Target: mRNA-degrading endonuclease RelE of the RelBE toxin-antitoxin system, from Actinomycetes: MSQAYEVRLASPARRDLRSVPPRIVPAIVEFLYGELARNPKRVGKALERELEGYWSARRGPYRIIYRIDDDQLIVLVVNVDHRADVYRPR

Starting binder, a minibinder and the first running best: MIREYILRVLEAGKKGGEEGMKDLQTIFEEMLAGMSEKEAEETSKKLAKAFEDIEKDPNALDRLDEITDGPLADLLFFIILFERWAAQ

This is the structural model for those sequences.
């Protein structure tokens, strides 16, 4: 019996993905529909305060912001951001 | 099921070129073959609508939710995104 979540993209996440360099998009997508779908609470951390109810996971220099619906087994990806504090000057 | 198609669309996008485009067409045809006739017709119309909208407004790619349900909207998003890359 699979416990994988169904991953869905909110409009802001689609908008973010359009801005990601094409060569990078495959790695992000593989993460979303792979590890994130299989174990969203393990691969990320629950956020607090004004972001309570959201989760954050990291894939390289990108941060994935998402919500988890345990009743429907849905992971809703809200943003795919390039984190400024993880930006490398190299 | 749609997740599996998305992953295959991703692989076709990585190939690019004529082979990538052929793979995208095969994926879409296989998806339609697994649907009822009514669902396949509706899905084909939604894809055609999406291409028309995006031709008029590139930002329509962000709003595919207005045309169809979230999972299918996500699949169409990736098909169109990668098709544009393969056409380069």
């Amino acid at each position: 019996m699979s416990q994988a979540y169904e991953v869905r993209l909110a409009s802001p996440a689609r908008r973010d993905l359009r801005s990601v360099p094409p060569r990078i998009v495959p790695a992000i997508v593989e993460f979303l529909y792979g590890e994130l779908a299989r174990n969203p609470k393990r691969v990320g951390k629950a956020l607090e305060r004004e972001l309570e109810g959201y989760w954050s996971a990291r894939r390289g220099p990108y941060r994935i912001i998402y919500r988890i619906d345990d009743d429907q087994l849905i992971v809703l990806v809200v943003n795919v951001d390039h984190r400024a504090d993880v930006y490398r000057p190299r | 099921m749609i997740r599996e198609y998305i992953l295959r669309v991703l692989e076709a996008g990585k190939k690019g070129g004529e082979e990538g485009m052929k793979d995208l067409q095969t994926i879409f045809e296989e998806m339609l073959a697994g649907m009822s006739e009514k669902e396949a017709e509706e899905t084909s119309k939604k894809l055609a609508k999406a291409f028309e909208d995006i031709e008029k407004d590139p930002n329509a790619l962000d709003r595919l939710d207005e045309i169809t349900d979230g999972p299918l909207a996500d699949l169409l998003f990736f098909i169109i995104l990668f098709e544009r890359w393969a056409a380069q």

The structures and the changes in binding given here are all computed; none has been measured.

### Mutant 1: position 74

What happens when the binder's helix 5 carries the mutation D to F at position 74?

Prediction: a large loss, so the starting design remains the running best. In that design, the D74 side chain hydrogen-bonds to the backbone of target L9 and forms a salt bridge with target R14. The model finds no reliable placement for the mutant, so F74 has no contacts to read. A likely reason is that phenylalanine has no charge to offer R14.

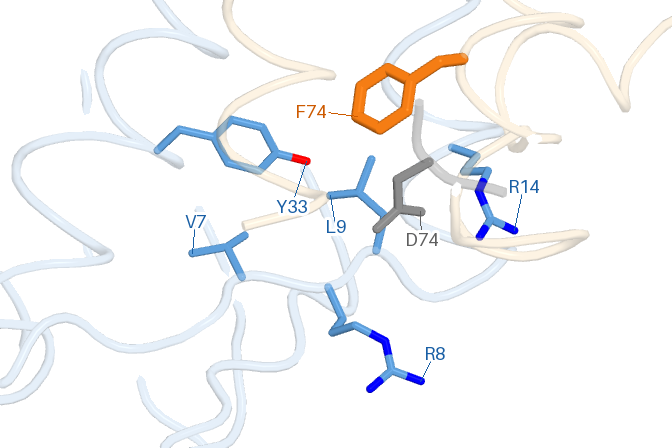
D74F, with the old side chain in gray, the new one in orange and target residues V7, R8, L9, R14 and Y33 in blue; the variant is laid onto the earlier design's pose. Each close-up shows one of several predicted models, with close polar atoms joined by dashes; a bond that most other predictions lack is treated as absent in the text.

### Mutant 2: position 73

One residue earlier on helix 5, the mutation is A to D at position 73. Does an added acid help?

Prediction: the mutant is less likely to bind, by the model, and the running best is kept. A73 only grazes target R14. An acid near an arginine looks attractive on charge alone, yet the predicted complex loses its definite arrangement. The contacts do not say why.

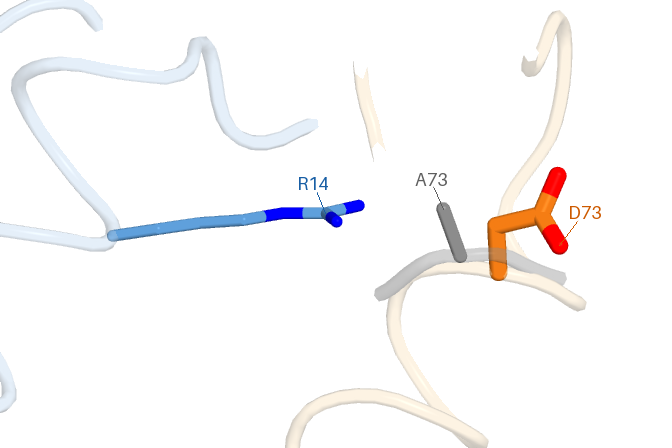
A73D, drawn with target residue R14.

### Mutant 3: positions 65 and 73

Now two mutations come together: D to L at position 65 in helix 4, and A to V at position 73 in helix 5. How does the pair fare?

Prediction: damaging, and the running best does not change. D65 hydrogen-bonds to target S11 and pairs with the charge of target R14, while A73 has only slight contact with R14. The mutant has no dependable predicted pose. Leucine cannot replace the acid's charge, which may explain part of the loss, but the share due to A73V is unknown.

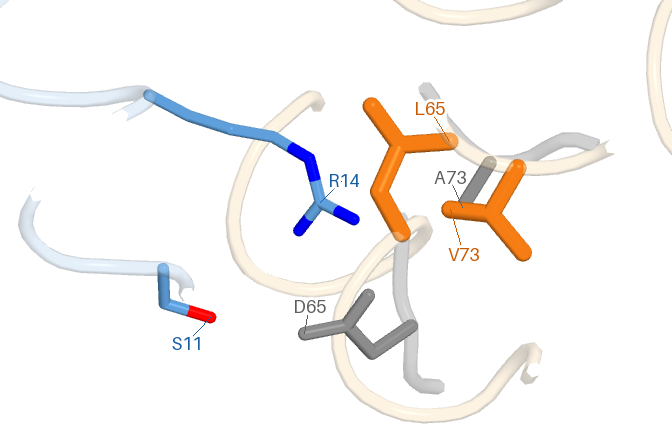
D65L and A73V, with target residues S11 and R14; the variant is laid onto the earlier design's pose.

### Mutant 4: position 55

In helix 3, the mutation is E to K at position 55, a full reversal of charge. Does it matter?

Prediction: tolerated, with no clear change in predicted affinity. It is not carried forward. Neither E55 nor K55 keeps a lasting contact with the target, so the reversed charge probably has little nearby to act on.

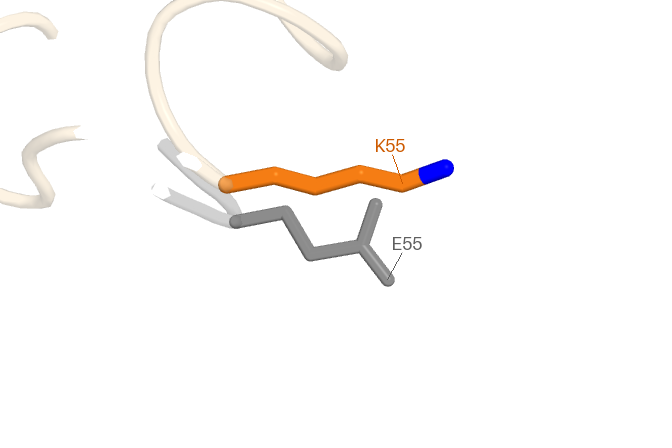
E55K, with no target residue close enough to be drawn.

### Mutant 5: positions 58 and 77

This mutant combines P to L at position 58 in helix 4 with F to Y at position 77 in helix 5. What does the model make of it?

Prediction: predicted affinity decreases sharply, and the running best stands. F77 lies against target L9, R14, L17 and R18, whereas P58 has only a light touch on R18. The mutant's placement is too uncertain to compare contacts. Tyrosine's added hydroxyl may sit poorly in a partly greasy site, but the two mutations cannot be separated.

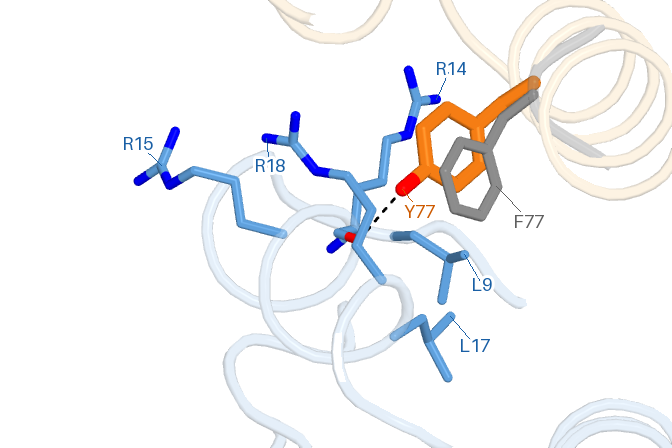
F77Y, with target residues L9, R14, R15, L17 and R18.

### Mutant 6: positions 62 and 82

Here D becomes I at position 62 in helix 4, and F becomes R at position 82 in helix 5. Is the exchange favorable?

Prediction: a loss, so neither mutation is kept. D62 forms salt bridges with target R15 and R18, and its backbone hydrogen-bonds to target S11. F82 rests on target V25. No trustworthy pose emerges for the mutant. One mutation removes a charge that suits arginines and the other puts a charge beside a greasy valine; either could contribute.

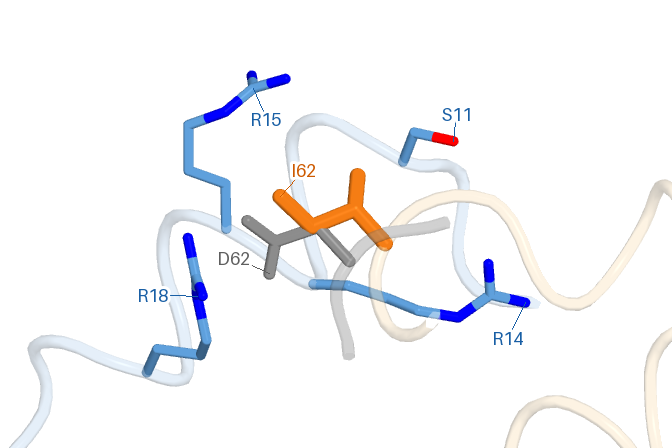
D62I, with target residues S11, R14, R15 and R18.

### Mutant 7: position 10

In helix 1, the mutation is L to T at position 10. What does a smaller, more polar side chain do?

Prediction: a gain, and this mutant becomes the running best. L10 touches target P26, V29 and E30; T10 keeps the first two and gives up E30. Elsewhere, binder L81 now meets target R18. Threonine may be a better match than leucine for a site that mixes greasy and charged neighbors.

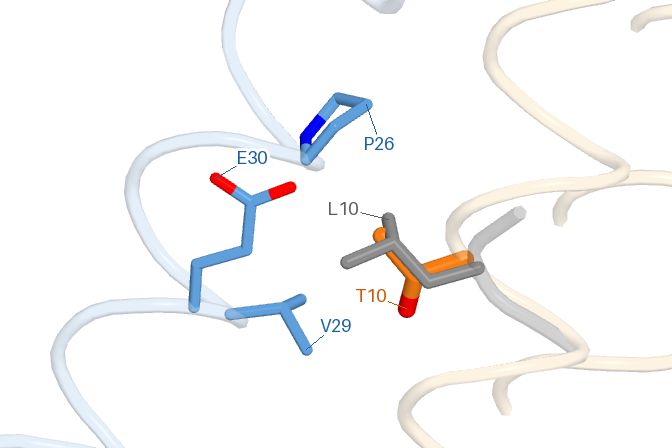
L10T, with target residues P26, V29 and E30.

### Mutant 8: positions 21 and 85

Onto L10T go two more mutations: M to L at position 21 in helix 2, and W to Q at position 85 in helix 5. Which way does the prediction move?

Prediction: advantageous, and both mutations are carried forward. Position 21 has no lasting target contact before or after. W85 covers target P22 and V25, while Q85 retains only P22. Contact is lost rather than won, so the interface does not explain the gain, nor does it show which mutation matters.

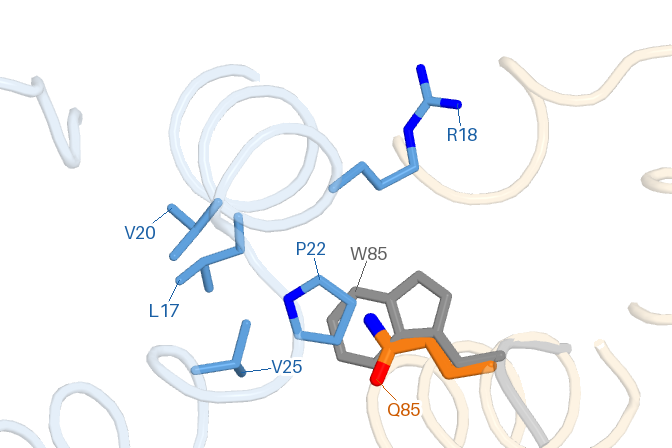
W85Q, with target residues L17, R18, V20, P22 and V25.

### Mutant 9: position 62

With the new running best as parent, the mutation is D to Y at position 62 in helix 4. Can tyrosine stand in for aspartate?

Prediction: less likely to bind, by the model; the running best is unchanged. The backbone hydrogen bonds to target S11 and R14 survive, and Y62 gains a hydrogen bond to target R18. The salt bridge between D62 and R18 is gone, however, as are the contacts that N59, L61 and F77 made with R18. The missing negative charge is a plausible cause.

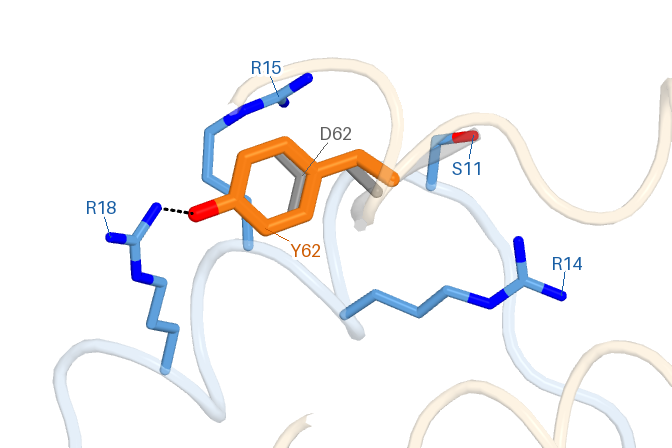
D62Y, with target residues S11, R14, R15 and R18.

### Mutant 10: position 64

Also in helix 4, the mutation is L to P at position 64. What follows?

Prediction: predicted affinity decreases, and the mutation is dropped. L64 itself only brushes target R14, and P64 only brushes S11. The larger changes are at its neighbors: D62 loses its backbone hydrogen bond to R14, and D65 loses its salt bridge with R14. P58 and P71 pick up new contacts, with R18 and E6. Proline tends to disrupt helices, which may be what disturbs the two acids.

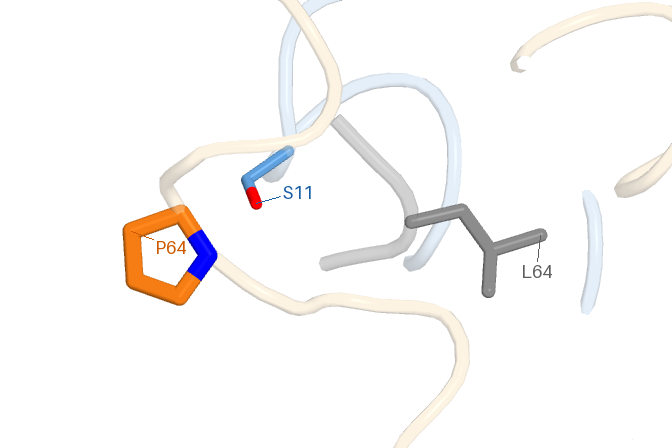
L64P, with target residue S11; the old binder is laid onto the new pose.

### Mutant 11: positions 6 and 74

This mutant pairs I to R at position 6 in helix 1 with D to E at position 74 in helix 5. Does keeping an acid at 74 suffice?

Prediction: a large loss, and the running best holds. I6 lies against target Y33, and D74 has the same links to L9 and R14 as before. The mutant cannot be placed with any certainty. Glutamate keeps the charge but is longer, so size may matter at 74; the charge introduced at position 6 may be equally to blame.

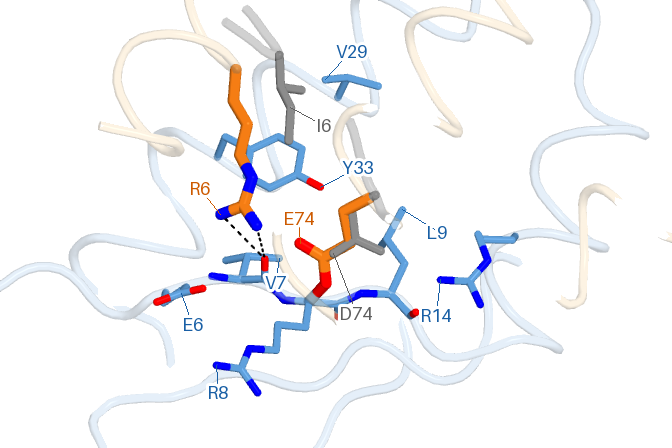
I6R and D74E, with target residues E6, V7, R8, L9, R14, V29 and Y33.

### Mutant 12: positions 63 and 82

Two mutations again: R to L at position 63 in helix 4, and F to I at position 82 in helix 5. What is the verdict?

Prediction: strongly damaging, so the running best remains. R63 grazes target S11 and R14, while F82 covers V25; both replacements lose steady contact. D62 also loses its backbone hydrogen bond to R14. Isoleucine is smaller than phenylalanine and may not fill the space by V25, though R63L could share the blame.

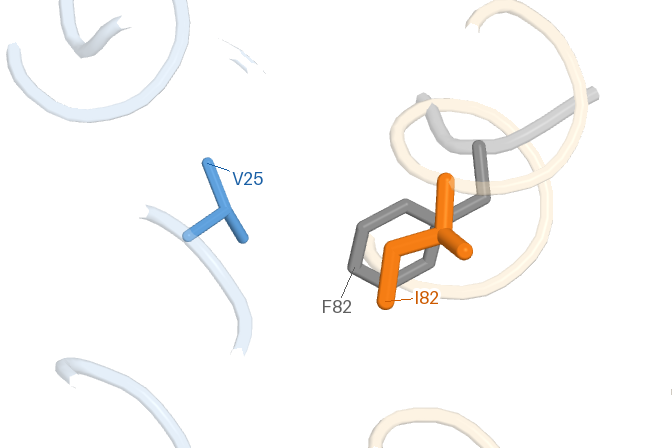
F82I, with target residue V25.

### Mutant 13: position 78

In helix 5, the mutation is F to L at position 78. Is one greasy side chain as good as another?

Prediction: a loss, with the running best retained. F78 touches target L9, L17, V29 and Y33; L78 keeps only V29. K14 gains a contact with target E30, evidently not enough to compensate. Leucine's smaller size probably accounts for the missing contacts.

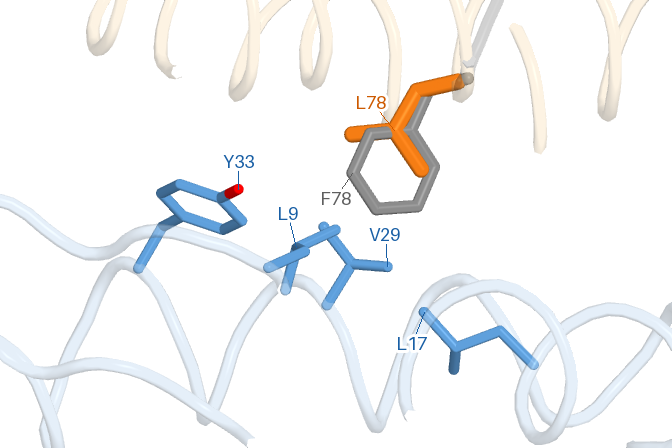
F78L, with target residues L9, L17, V29 and Y33.

### Mutant 14: positions 7 and 70

The mutations are L to F at position 7 in helix 1 and G to V at position 70 in helix 5. Do bigger side chains pay off?

Prediction: a large loss, and neither is adopted. F7 settles on target Y33 and V70 on target R8, where their predecessors made only marginal contact. D65 also packs against R14, but P71 lets go of R8 and R3 moves away from the like-charged R38. Extra bulk may upset the surrounding fit; the pair leaves open which residue does so.

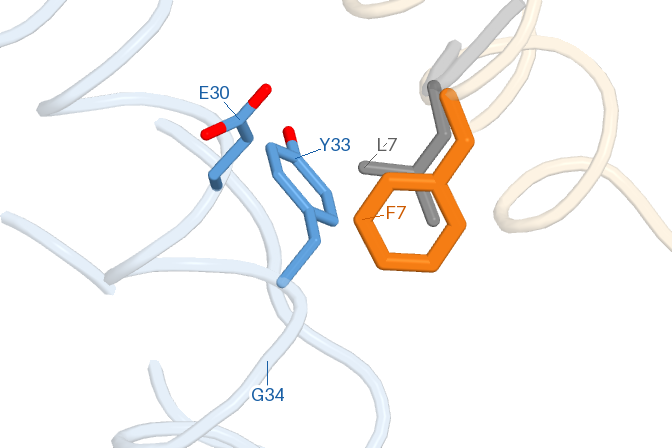
L7F, with target residues E30, Y33 and G34.

### Mutant 15: positions 62 and 74

Both acids become tyrosine: D to Y at position 62 in helix 4 and D to Y at position 74 in helix 5. What does the model predict?

Prediction: severely damaging, and the running best stays in place. Before the change, D62 pairs with target R18 and D74 with target R14. Afterwards no pose can be relied on. Losing two negative charges opposite arginines fits this result, although the share due to position 74 is not isolated here.

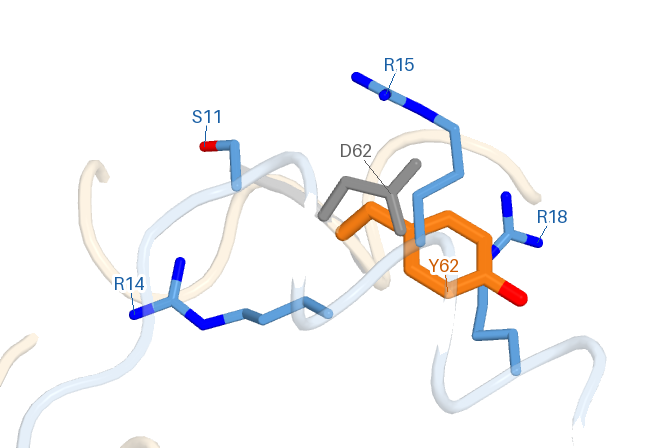
D62Y, with target residues S11, R14, R15 and R18; the variant is laid onto the earlier design's pose.

### Mutant 16: position 71

In helix 5, the mutation is P to E at position 71. Does a negative charge belong here?

Prediction: predicted affinity decreases, so P71 is kept. P71 sits on target R8. E71 instead lies against target E6, another acid, and L81 loses its contact with R18. Repulsion between the two negative charges is a reasonable explanation.

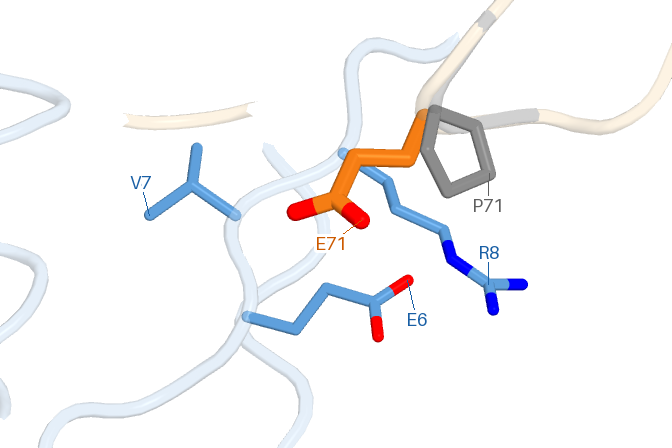
P71E, with target residues E6, V7 and R8.

### Mutant 17: positions 14 and 59

Here K becomes R at position 14 in helix 1, and N becomes S at position 59 in helix 4. How does the pair compare with the running best?

Prediction: more likely to bind, by the model, and both mutations enter the running best. R14 of the binder keeps K14's contact with target P26 and its salt bridge with target E30, as expected when positive charge is preserved. S59 gives up N59's hydrogen bond to target R18. The contacts do not reveal where the gain arises.

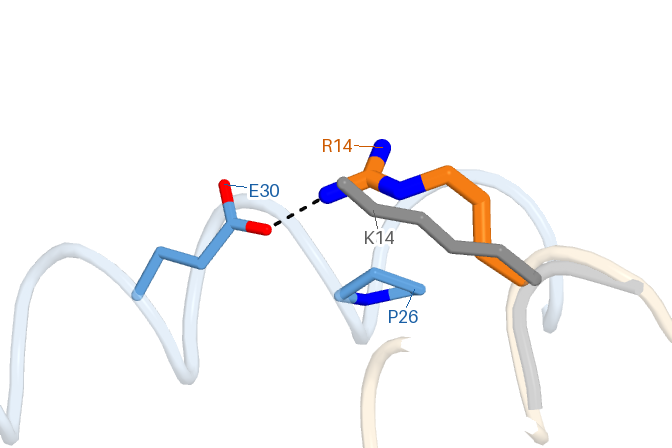
K14R, with target residues P26 and E30.

### Mutant 18: position 72

In helix 5, the mutation is L to I at position 72. Does so small a change register?

Prediction: a loss, and the running best is unchanged. Neither side chain has a lasting target contact, and the one difference is a new contact between D65 and target R14. The interface offers no explanation.

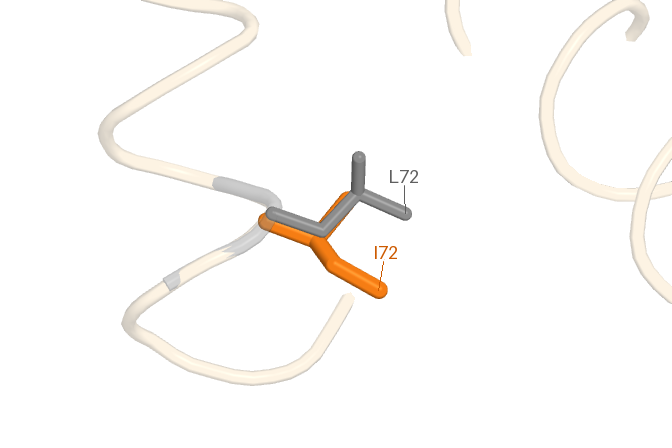
L72I, with no target residue close enough to be drawn.

### The overall best

The best design is the one with K14R and N59S, which also carries L10T, M21L and W85Q. It shows a large predicted gain over the start: MIREYILRVTEAGRKGGEEGLKDLQTIFEEMLAGMSEKEAEETSKKLAKAFEDIEKDPSALDRLDEITDGPLADLLFFIILFERQAAQ

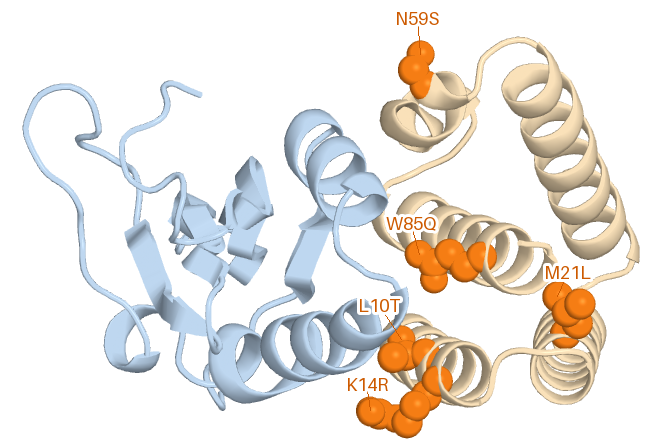
The whole final complex, with the target in pale blue, the binder in pale orange and the side chains that differ from the start as orange spheres.

### What this target wants

The predictions favor acids opposite the target's arginines. Aspartate at 62 and 74 is the clearest case, since D62Y and D74F each fail alone; D65 probably belongs with them, though it was replaced only alongside A73V. Glutamate at 74 is doubtful, having been tried only with I6R.

Against target L9, L17, V25, V29 and Y33, they favor large greasy side chains. F78 beats leucine directly; F77, F82 and I6 look important too, but were changed only in pairs. Near target E30, a positive charge at 14 suits, and threonine at 10 is better than leucine.

The predictions advise against an acid at 71 or 73, proline at 64 and isoleucine at 72. Added bulk at 7 and 70 together is also unfavorable. More contact is not a reliable guide: W85Q loses contact within a favorable pair.